Engineer: An asparagine in a loop of the target, a putative phage head-tail adaptor from Clostridium, sits where CDR1 and CDR2 of this nanobody meet.

The target sequence is: MDNLSRRLKNKIEVWGMTQCKNELGEVDYEEGKIKYIWAEIKCVTGSVKATTGDIIQVDMKYKFTIRSNSLKELRNDMFFKYKGQKYSIDYSIPNFKYKDSIEIYCTLEDVK

The starting nanobody is: EVQLVESGGGLVQAGGSLRLSCVASGIDVDLVQMAWYRQPPGNERDWVATIGGRGTAYADSVKGRFTVSRDNAKNTLYLQMNSLEPEDTATYYCWDMWNSIWGQGTLVTVSS

Computed backbone of the complex, before any changes:
Amino acid sequence: MDNLSRRLKNKIEVWGMTQCKNELGEVDYEEGKIKYIWAEIKCVTGSVKATTGDIIQVDMKYKFTIRSNSLKELRNDMFFKYKGQKYSIDYSIPNFKYKDSIEIYCTLEDVK
Amino acid sequence: EVQLVESGGGLVQAGGSLRLSCVASGIDVDLVQMAWYRQPPGNERDWVATIGGRGTAYADSVKGRFTVSRDNAKNTLYLQMNSLEPEDTATYYCWDMWNSIWGQGTLVTVSS
């Protein structure tokens, strides 16, 4: 049996749209850090295939595993940051071995 | 309050097709992680497919035959099931992965 707590070694940032004010004092929205969570991060390079079998697309893909309770929601406009790199969220699936965790598949975005 | 209502199930011959619908209220299907699960008679619920903001994923048993999609204007999640086999007989549920809300499900029966 895997030790989930031992696998969740990386502290990552959860980012999304947060309310702010523009130069005119009007309500606006910008990207901001929502919270920190703990995750296991694994590279999944070359594992994504087209569902129809026509085209194989290989991107820099990463699997983030988190405890089911560490986030109340995961909106499609959220993203992760870790060690200065931004990870876009593609989709999530439940962990079939352990129901106390969720696997979130992300794409590493270009860095400057 | 989140509510999920599945429909479109029925009796179909092997090799046939069905399109299931899941009408959501209380959430926007394009902003959250949505999934289809199925429960074969006498068995546990099994994950079938997930649709996120940037991609989809499928269980190996349905890859190439099932397609998940959504219509944001109708706030509806779809599961197109082609080349149906008797082993696909189950009650199908849509599920908001992060709110753990299940509907009543829709029964699909595939006859030989």

How do they fit together?

Analyst: Every structure here is predicted, and every effect on binding is a computed judgment of the interface, not a measurement. That asparagine, target N76, hydrogen-bonds to the binder's backbone at D30, L31 and V32 in CDR1 and G53 in CDR2. CDR2 also pairs backbone to backbone with D90 on a target strand. Binder W47 and M97 cover target I93 and P94, while binder W98 lies against target L71, E73, L74 and I102. Each step builds on the best design so far, the parent.

Engineer: What do D30G/L31Q/G53E do?

Analyst: Predicted affinity falls steeply. All the replaced residues bond to target N76 through their backbones, and G53 also to target D90. The variant has no reliable pose, so its contacts are unknown and no single substitution can be blamed.

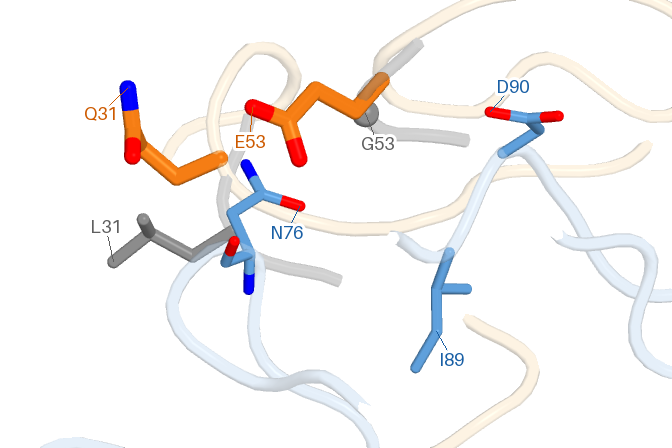
G53E and L31Q near target N76, I89 and D90, with old side chains gray, new ones orange and target residues blue. Each close-up shows one of several predicted models, with close polar atoms joined by dashes; the text goes by what most predictions agree on, which may be fewer bonds.

Engineer: And L31P/R54K/T56N?

Analyst: The modelled interface deteriorates, with no dependable pose. In the parent, binder R54 forms salt bridges with target D90 and E109, while T56 only grazes target Y91. Lysine keeps the charge but not arginine's hydrogen-bonding geometry, and proline removes a backbone NH from CDR1. Either could matter.

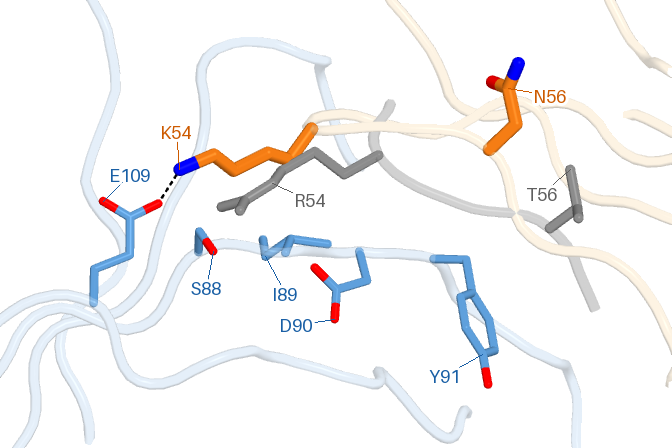
R54K and T56N beside target S88, D90, Y91 and E109.

Engineer: What about G52I alone, in CDR2?

Analyst: It is strongly disfavored by the calculation. G52 only brushes target N76, D90 and Y91, yet with isoleucine the binder cannot be placed confidently. Perhaps there is no room for a side chain, or the loop needs glycine's backbone freedom.

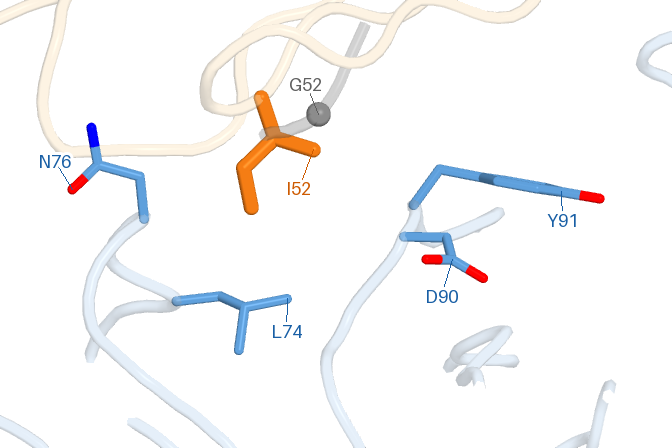
G52I among target L74, N76, D90 and Y91.

Engineer: How does L31G/V32I/G55A fare?

Analyst: It comes out behind in the prediction, with an uncertain pose. In the parent, the backbones of L31 and V32 bond to target N76, and that of G55 to target D90. Altered loop flexibility might disturb those bonds.

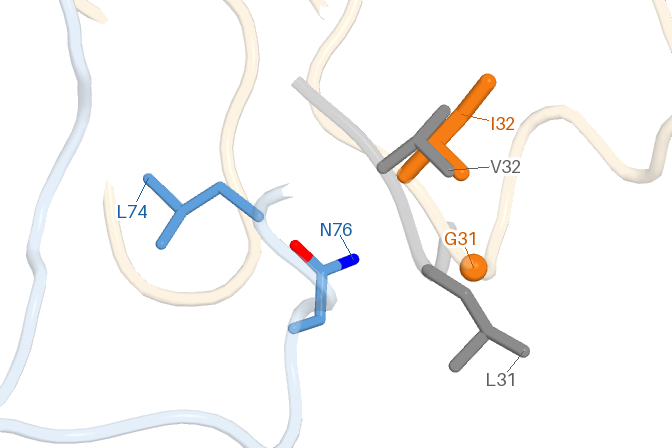
L31G and V32I near target L74 and N76.

Engineer: And V32Y/G52R?

Analyst: Predicted affinity falls, and no clear pose emerges. Both substitutions add bulk where small residues approach target N76, so crowding is plausible.

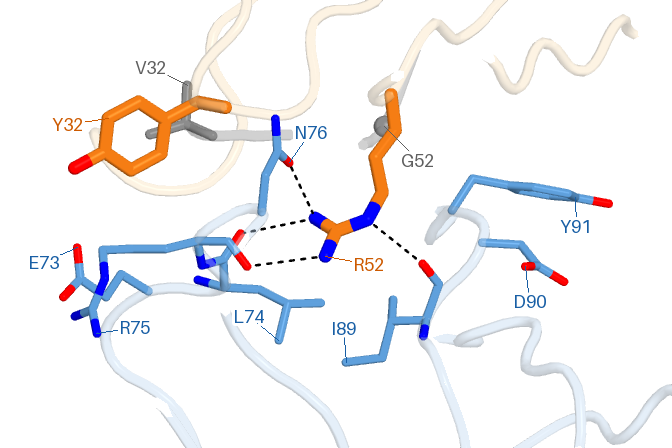
G52R and V32Y with target L74, N76, D90 and Y91.

Engineer: What happens with T50I, in CDR2?

Analyst: It is predicted to be neutral, and the parent stays. Threonine's hydrogen bond to the backbone of target S92 gives way to packing on target I93. Elsewhere, binder W98 gains contact with target K72, while losses include the bond from binder G53 to target D90. The new packing may offset what is lost.

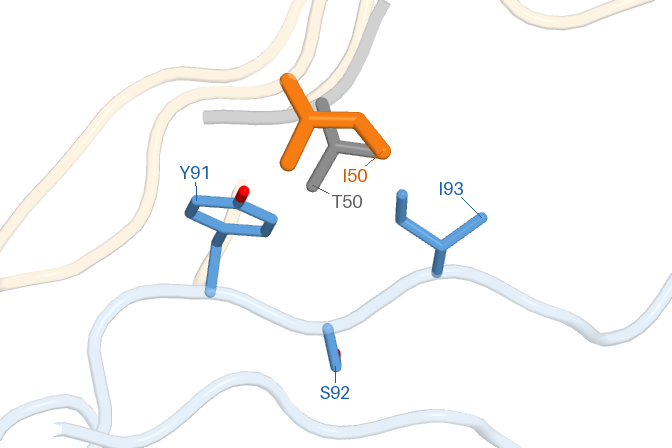
T50I beside target Y91, S92 and I93.

Engineer: And reversing a charge with R54D?

Analyst: That is predicted to be deleterious. Arginine hydrogen-bonds to target S88 and pairs with the acidic D90 and E109. The variant has no trustworthy pose, but a shorter, negative side chain would probably forfeit those salt bridges and be repelled.

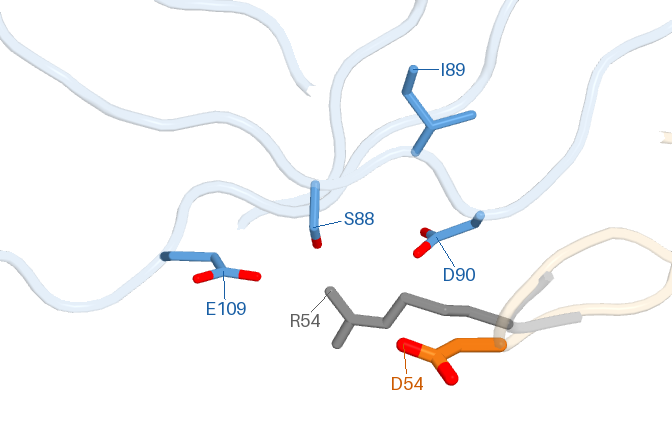
R54D near target S88, D90 and E109.

Engineer: What of L31Q/R54L/W98V, one in each CDR?

Analyst: The modelled interface deteriorates badly, leaving the pose unresolved. Leucine cannot make arginine's salt bridges, and valine is probably too small to cover the patch around target L71, L74 and I102. Their effects cannot be separated from that of L31Q.

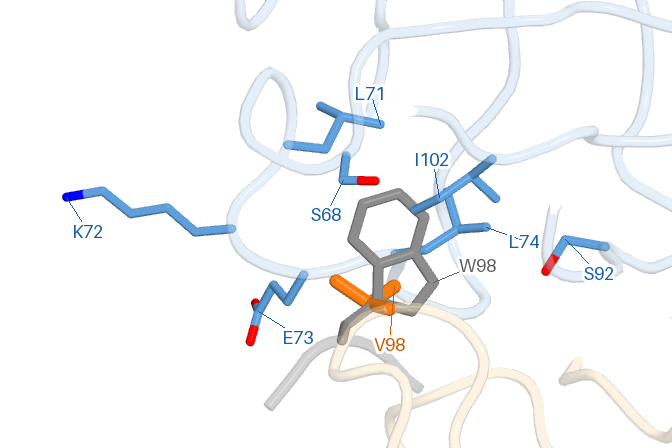
W98V against target L71, E73, L74 and I102.

Engineer: And M97F/W98F, both in CDR3?

Analyst: Predicted affinity rises, and this becomes the parent. F97 keeps methionine's contacts with target S92, I93 and P94 and adds I102. F98 keeps tryptophan's contacts and adds target I104. Phenyl rings seem to fit this largely nonpolar surface well, though neither substitution is seen alone. The gain comes despite lost hydrogen bonds from binder Q33 to target N76 and binder G55 to target D90.

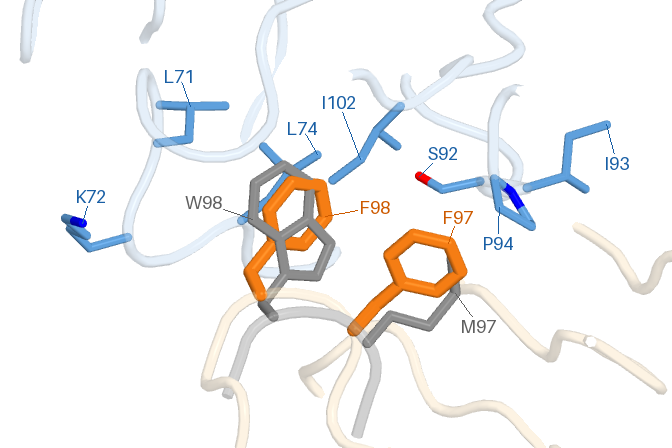
M97F and W98F with target L71, L74, I93, P94 and I102.

Engineer: What does G52R/G55Y/F98Y do to that parent?

Analyst: It comes out far behind in the prediction, without a credible pose. Large side chains replace glycines that skim target D90 and Y91, and position 98 brings a hydroxyl to a mostly nonpolar patch. Crowding or burial of that polar group could be responsible.

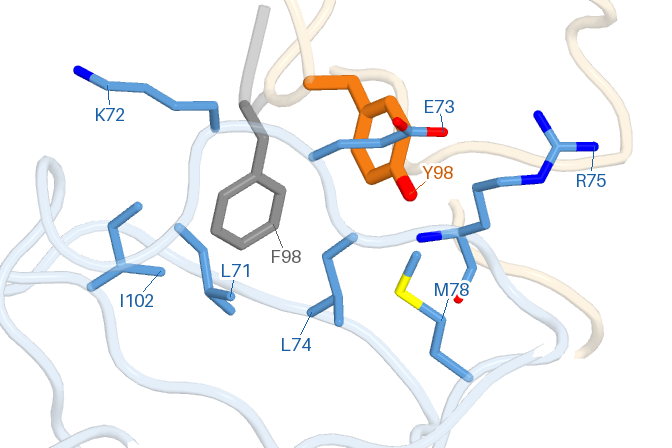
F98Y, laid onto the parent's pose, near target L71, L74 and I102.

Engineer: And L31F/G52T/R54W?

Analyst: Predicted affinity drops sharply. In the parent, L31 rests against target R75 and R54 still pairs with target D90 and E109. The new contacts are undetermined, but losing both that charge and the glycine at 52 repeats earlier liabilities.

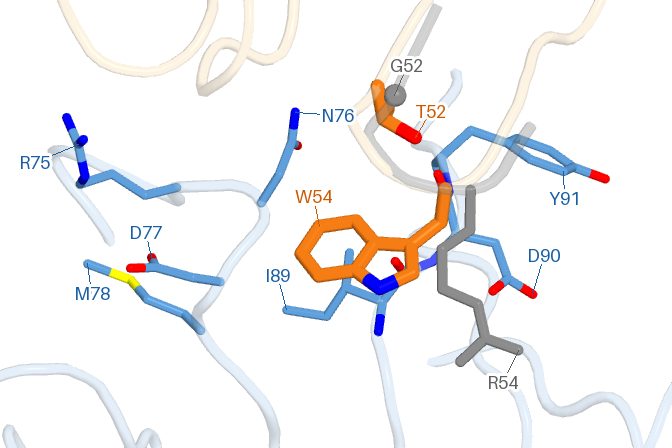
R54W and G52T, overlaid on the parent's pose, with target N76, D90 and Y91.

Engineer: How about L31I/G55R/F98L?

Analyst: This step is disfavored by the calculation. I31 keeps leucine's contacts and R55 gains a salt bridge with target D90, but L98 no longer reaches target I102 or I104. The pose shifts, moving binder Q33 from target Y91 toward L74 and breaking the bond between binder V32 and target N76. The new salt bridge apparently does not compensate.

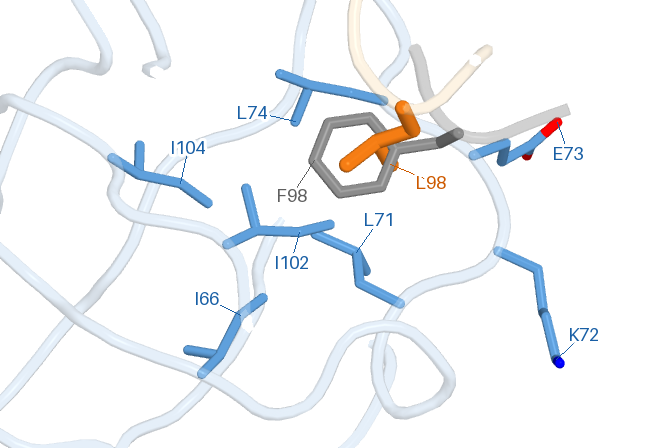
F98L with target L71, L74, I102 and I104.

Engineer: And V32I by itself?

Analyst: Predicted affinity is about unchanged, so it is not kept. Either residue bonds to target N76 through its backbone, and the extra methyl group makes no new contact.

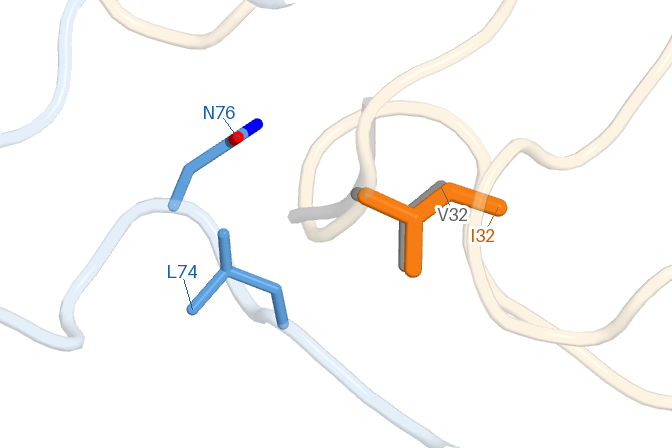
V32I beside target L74 and N76.

Engineer: What about Q33Y/A57M/F98Q?

Analyst: The set is predicted to be highly deleterious, and no firm pose results. In the parent, Q33 hydrogen-bonds to target S92, and both Q33 and A57 lie against target Y91. Larger residues may not fit there, and glutamine at 98 is a polar substitute for a ring among leucines and isoleucines.

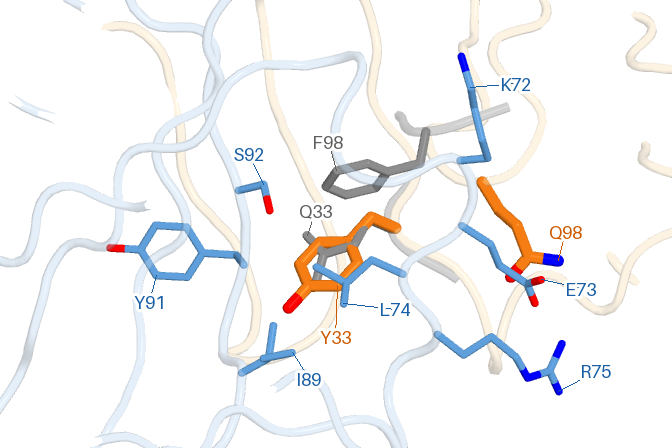
Q33Y and F98Q, placed on the parent's pose, near target L74, Y91 and S92.

Engineer: And G53P, in CDR2?

Analyst: The modelled interface improves, and the proline is carried forward. Glycine's backbone hydrogen bonds to target N76 and D90 are replaced by packing against N76, I89 and D90. The ring probably fills space between the target's loop and strand, and it may also stiffen CDR2.

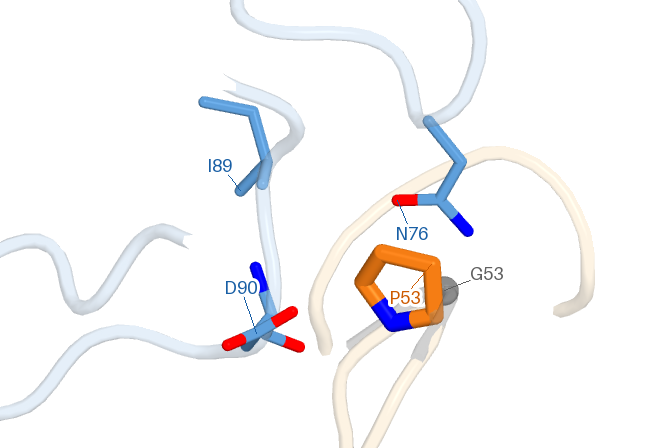
G53P with target N76, I89 and D90.

Engineer: What about G52A, next door?

Analyst: Predicted affinity falls a long way. Glycine has only glancing contact with target D90 and Y91, yet one methyl group leaves the pose in doubt. Together with G52I, this suggests a very tight space or a backbone shape that needs glycine.

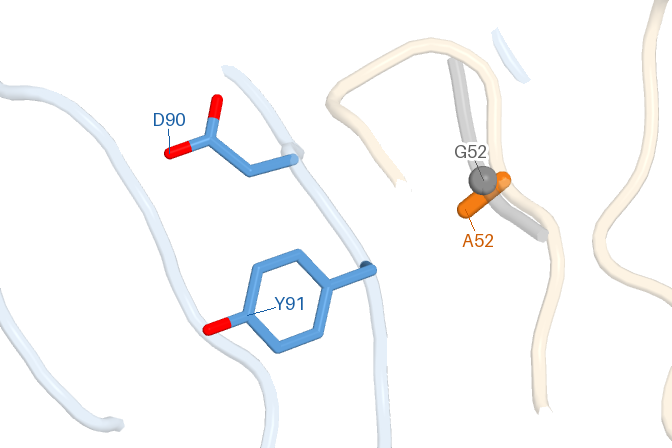
G52A, superimposed on the parent's pose, beside target D90 and Y91.

Engineer: And L31F/G55D/F97W?

Analyst: The calculation disfavors it heavily and gives no settled pose. Aspartate at 55 would lie near target D90, inviting repulsion. Tryptophan may overfill the space by target I93, P94 and I102, and F31 adds bulk near target R75. Any of these could contribute.

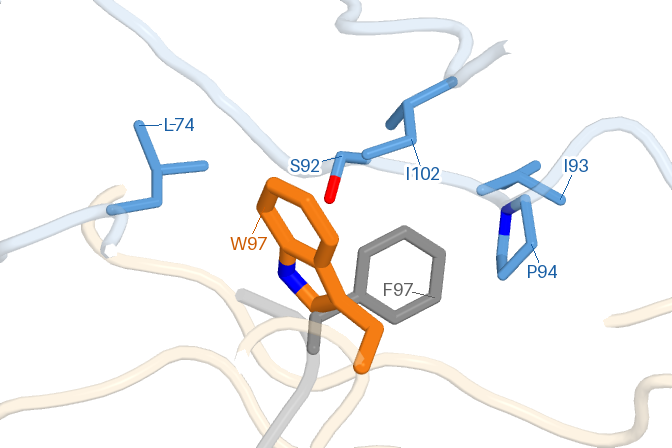
F97W near target S92, I93, P94 and I102.

Engineer: What does L31M do?

Analyst: It comes out level in the prediction, and the parent stands. Methionine gives up leucine's packing on target R75 but keeps the backbone bond to N76, suggesting that this packing matters little.

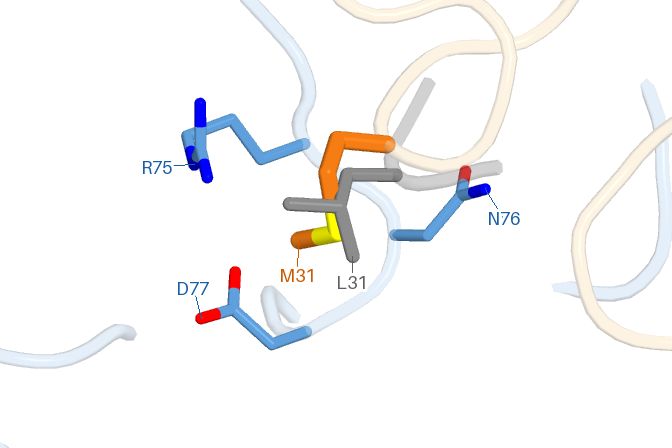
L31M beside target R75, N76 and D77.

Engineer: And L31M/V32I/N99G?

Analyst: The combination comes out ahead in the prediction and is kept. M31 retains its backbone bond to target N76, and I32 restores one that has faded to a light touch in this parent. In CDR3, N99 only grazes target K72 and G99 makes no steady contact, but neighboring F98 now also reaches target S92. Glycine may let CDR3 settle. L31M and V32I were each neutral earlier, but N99G is never seen alone, so the credit stays with the set.

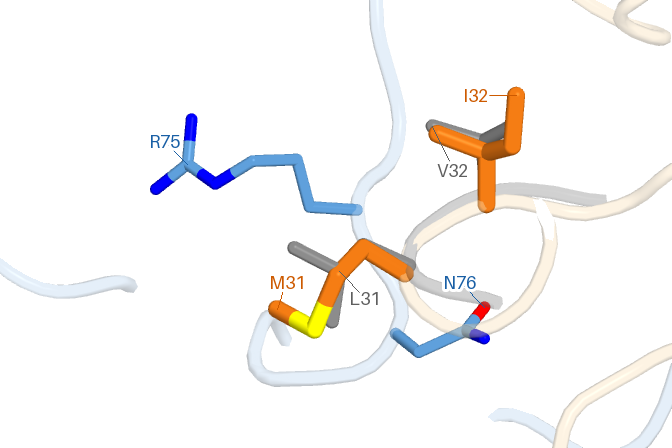
L31M and V32I near target R75 and N76.

Engineer: Which design is best overall?

Analyst: That one, carrying L31M/V32I/G53P/M97F/W98F/N99G. Its predicted affinity is far above the start's, and its modelled interface is moderately confident.

Its sequence is: EVQLVESGGGLVQAGGSLRLSCVASGIDVDMIQMAWYRQPPGNERDWVATIGPRGTAYADSVKGRFTVSRDNAKNTLYLQMNSLEPEDTATYYCWDFFGSIWGQGTLVTVSS

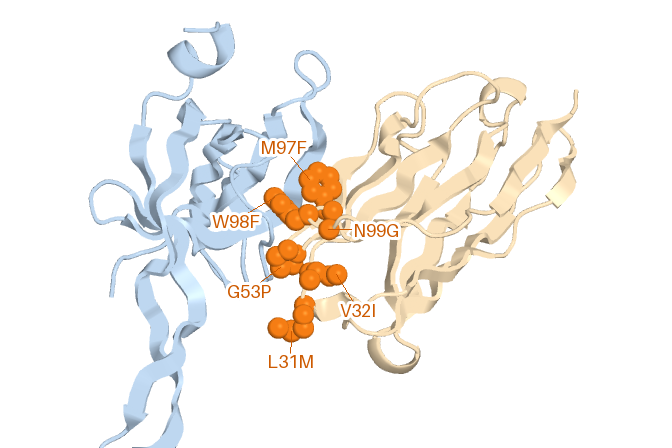
The whole final complex, with the target pale blue, the binder pale orange and side chains that differ from the start as orange spheres.

Engineer: So what does this target want from a binder?

Analyst: The predictions favor phenylalanines at binder 97 and 98, covering target L71, L74, I93, P94, I102 and I104. In CDR2 they favor glycine at 52, proline at 53 against target N76 and D90, and arginine at 54 to pair with D90. Binder positions 30 to 32 hold target N76 through the backbone, with leucine or methionine acceptable at 31 and valine or isoleucine at 32.

Binder Q33 and T50 hydrogen-bond to target S92, though isoleucine is tolerated at 50. From the framework, W47 covers target I93, P94 and F96 and E44 pairs with target K99, but no step probes either.

The predictions argue most directly against a side chain at 52 or an acid at 54. Less certainly, because the evidence comes from combined substitutions, they also argue against replacing glycine at 55 or putting a smaller or more polar residue in place of phenylalanine at 98.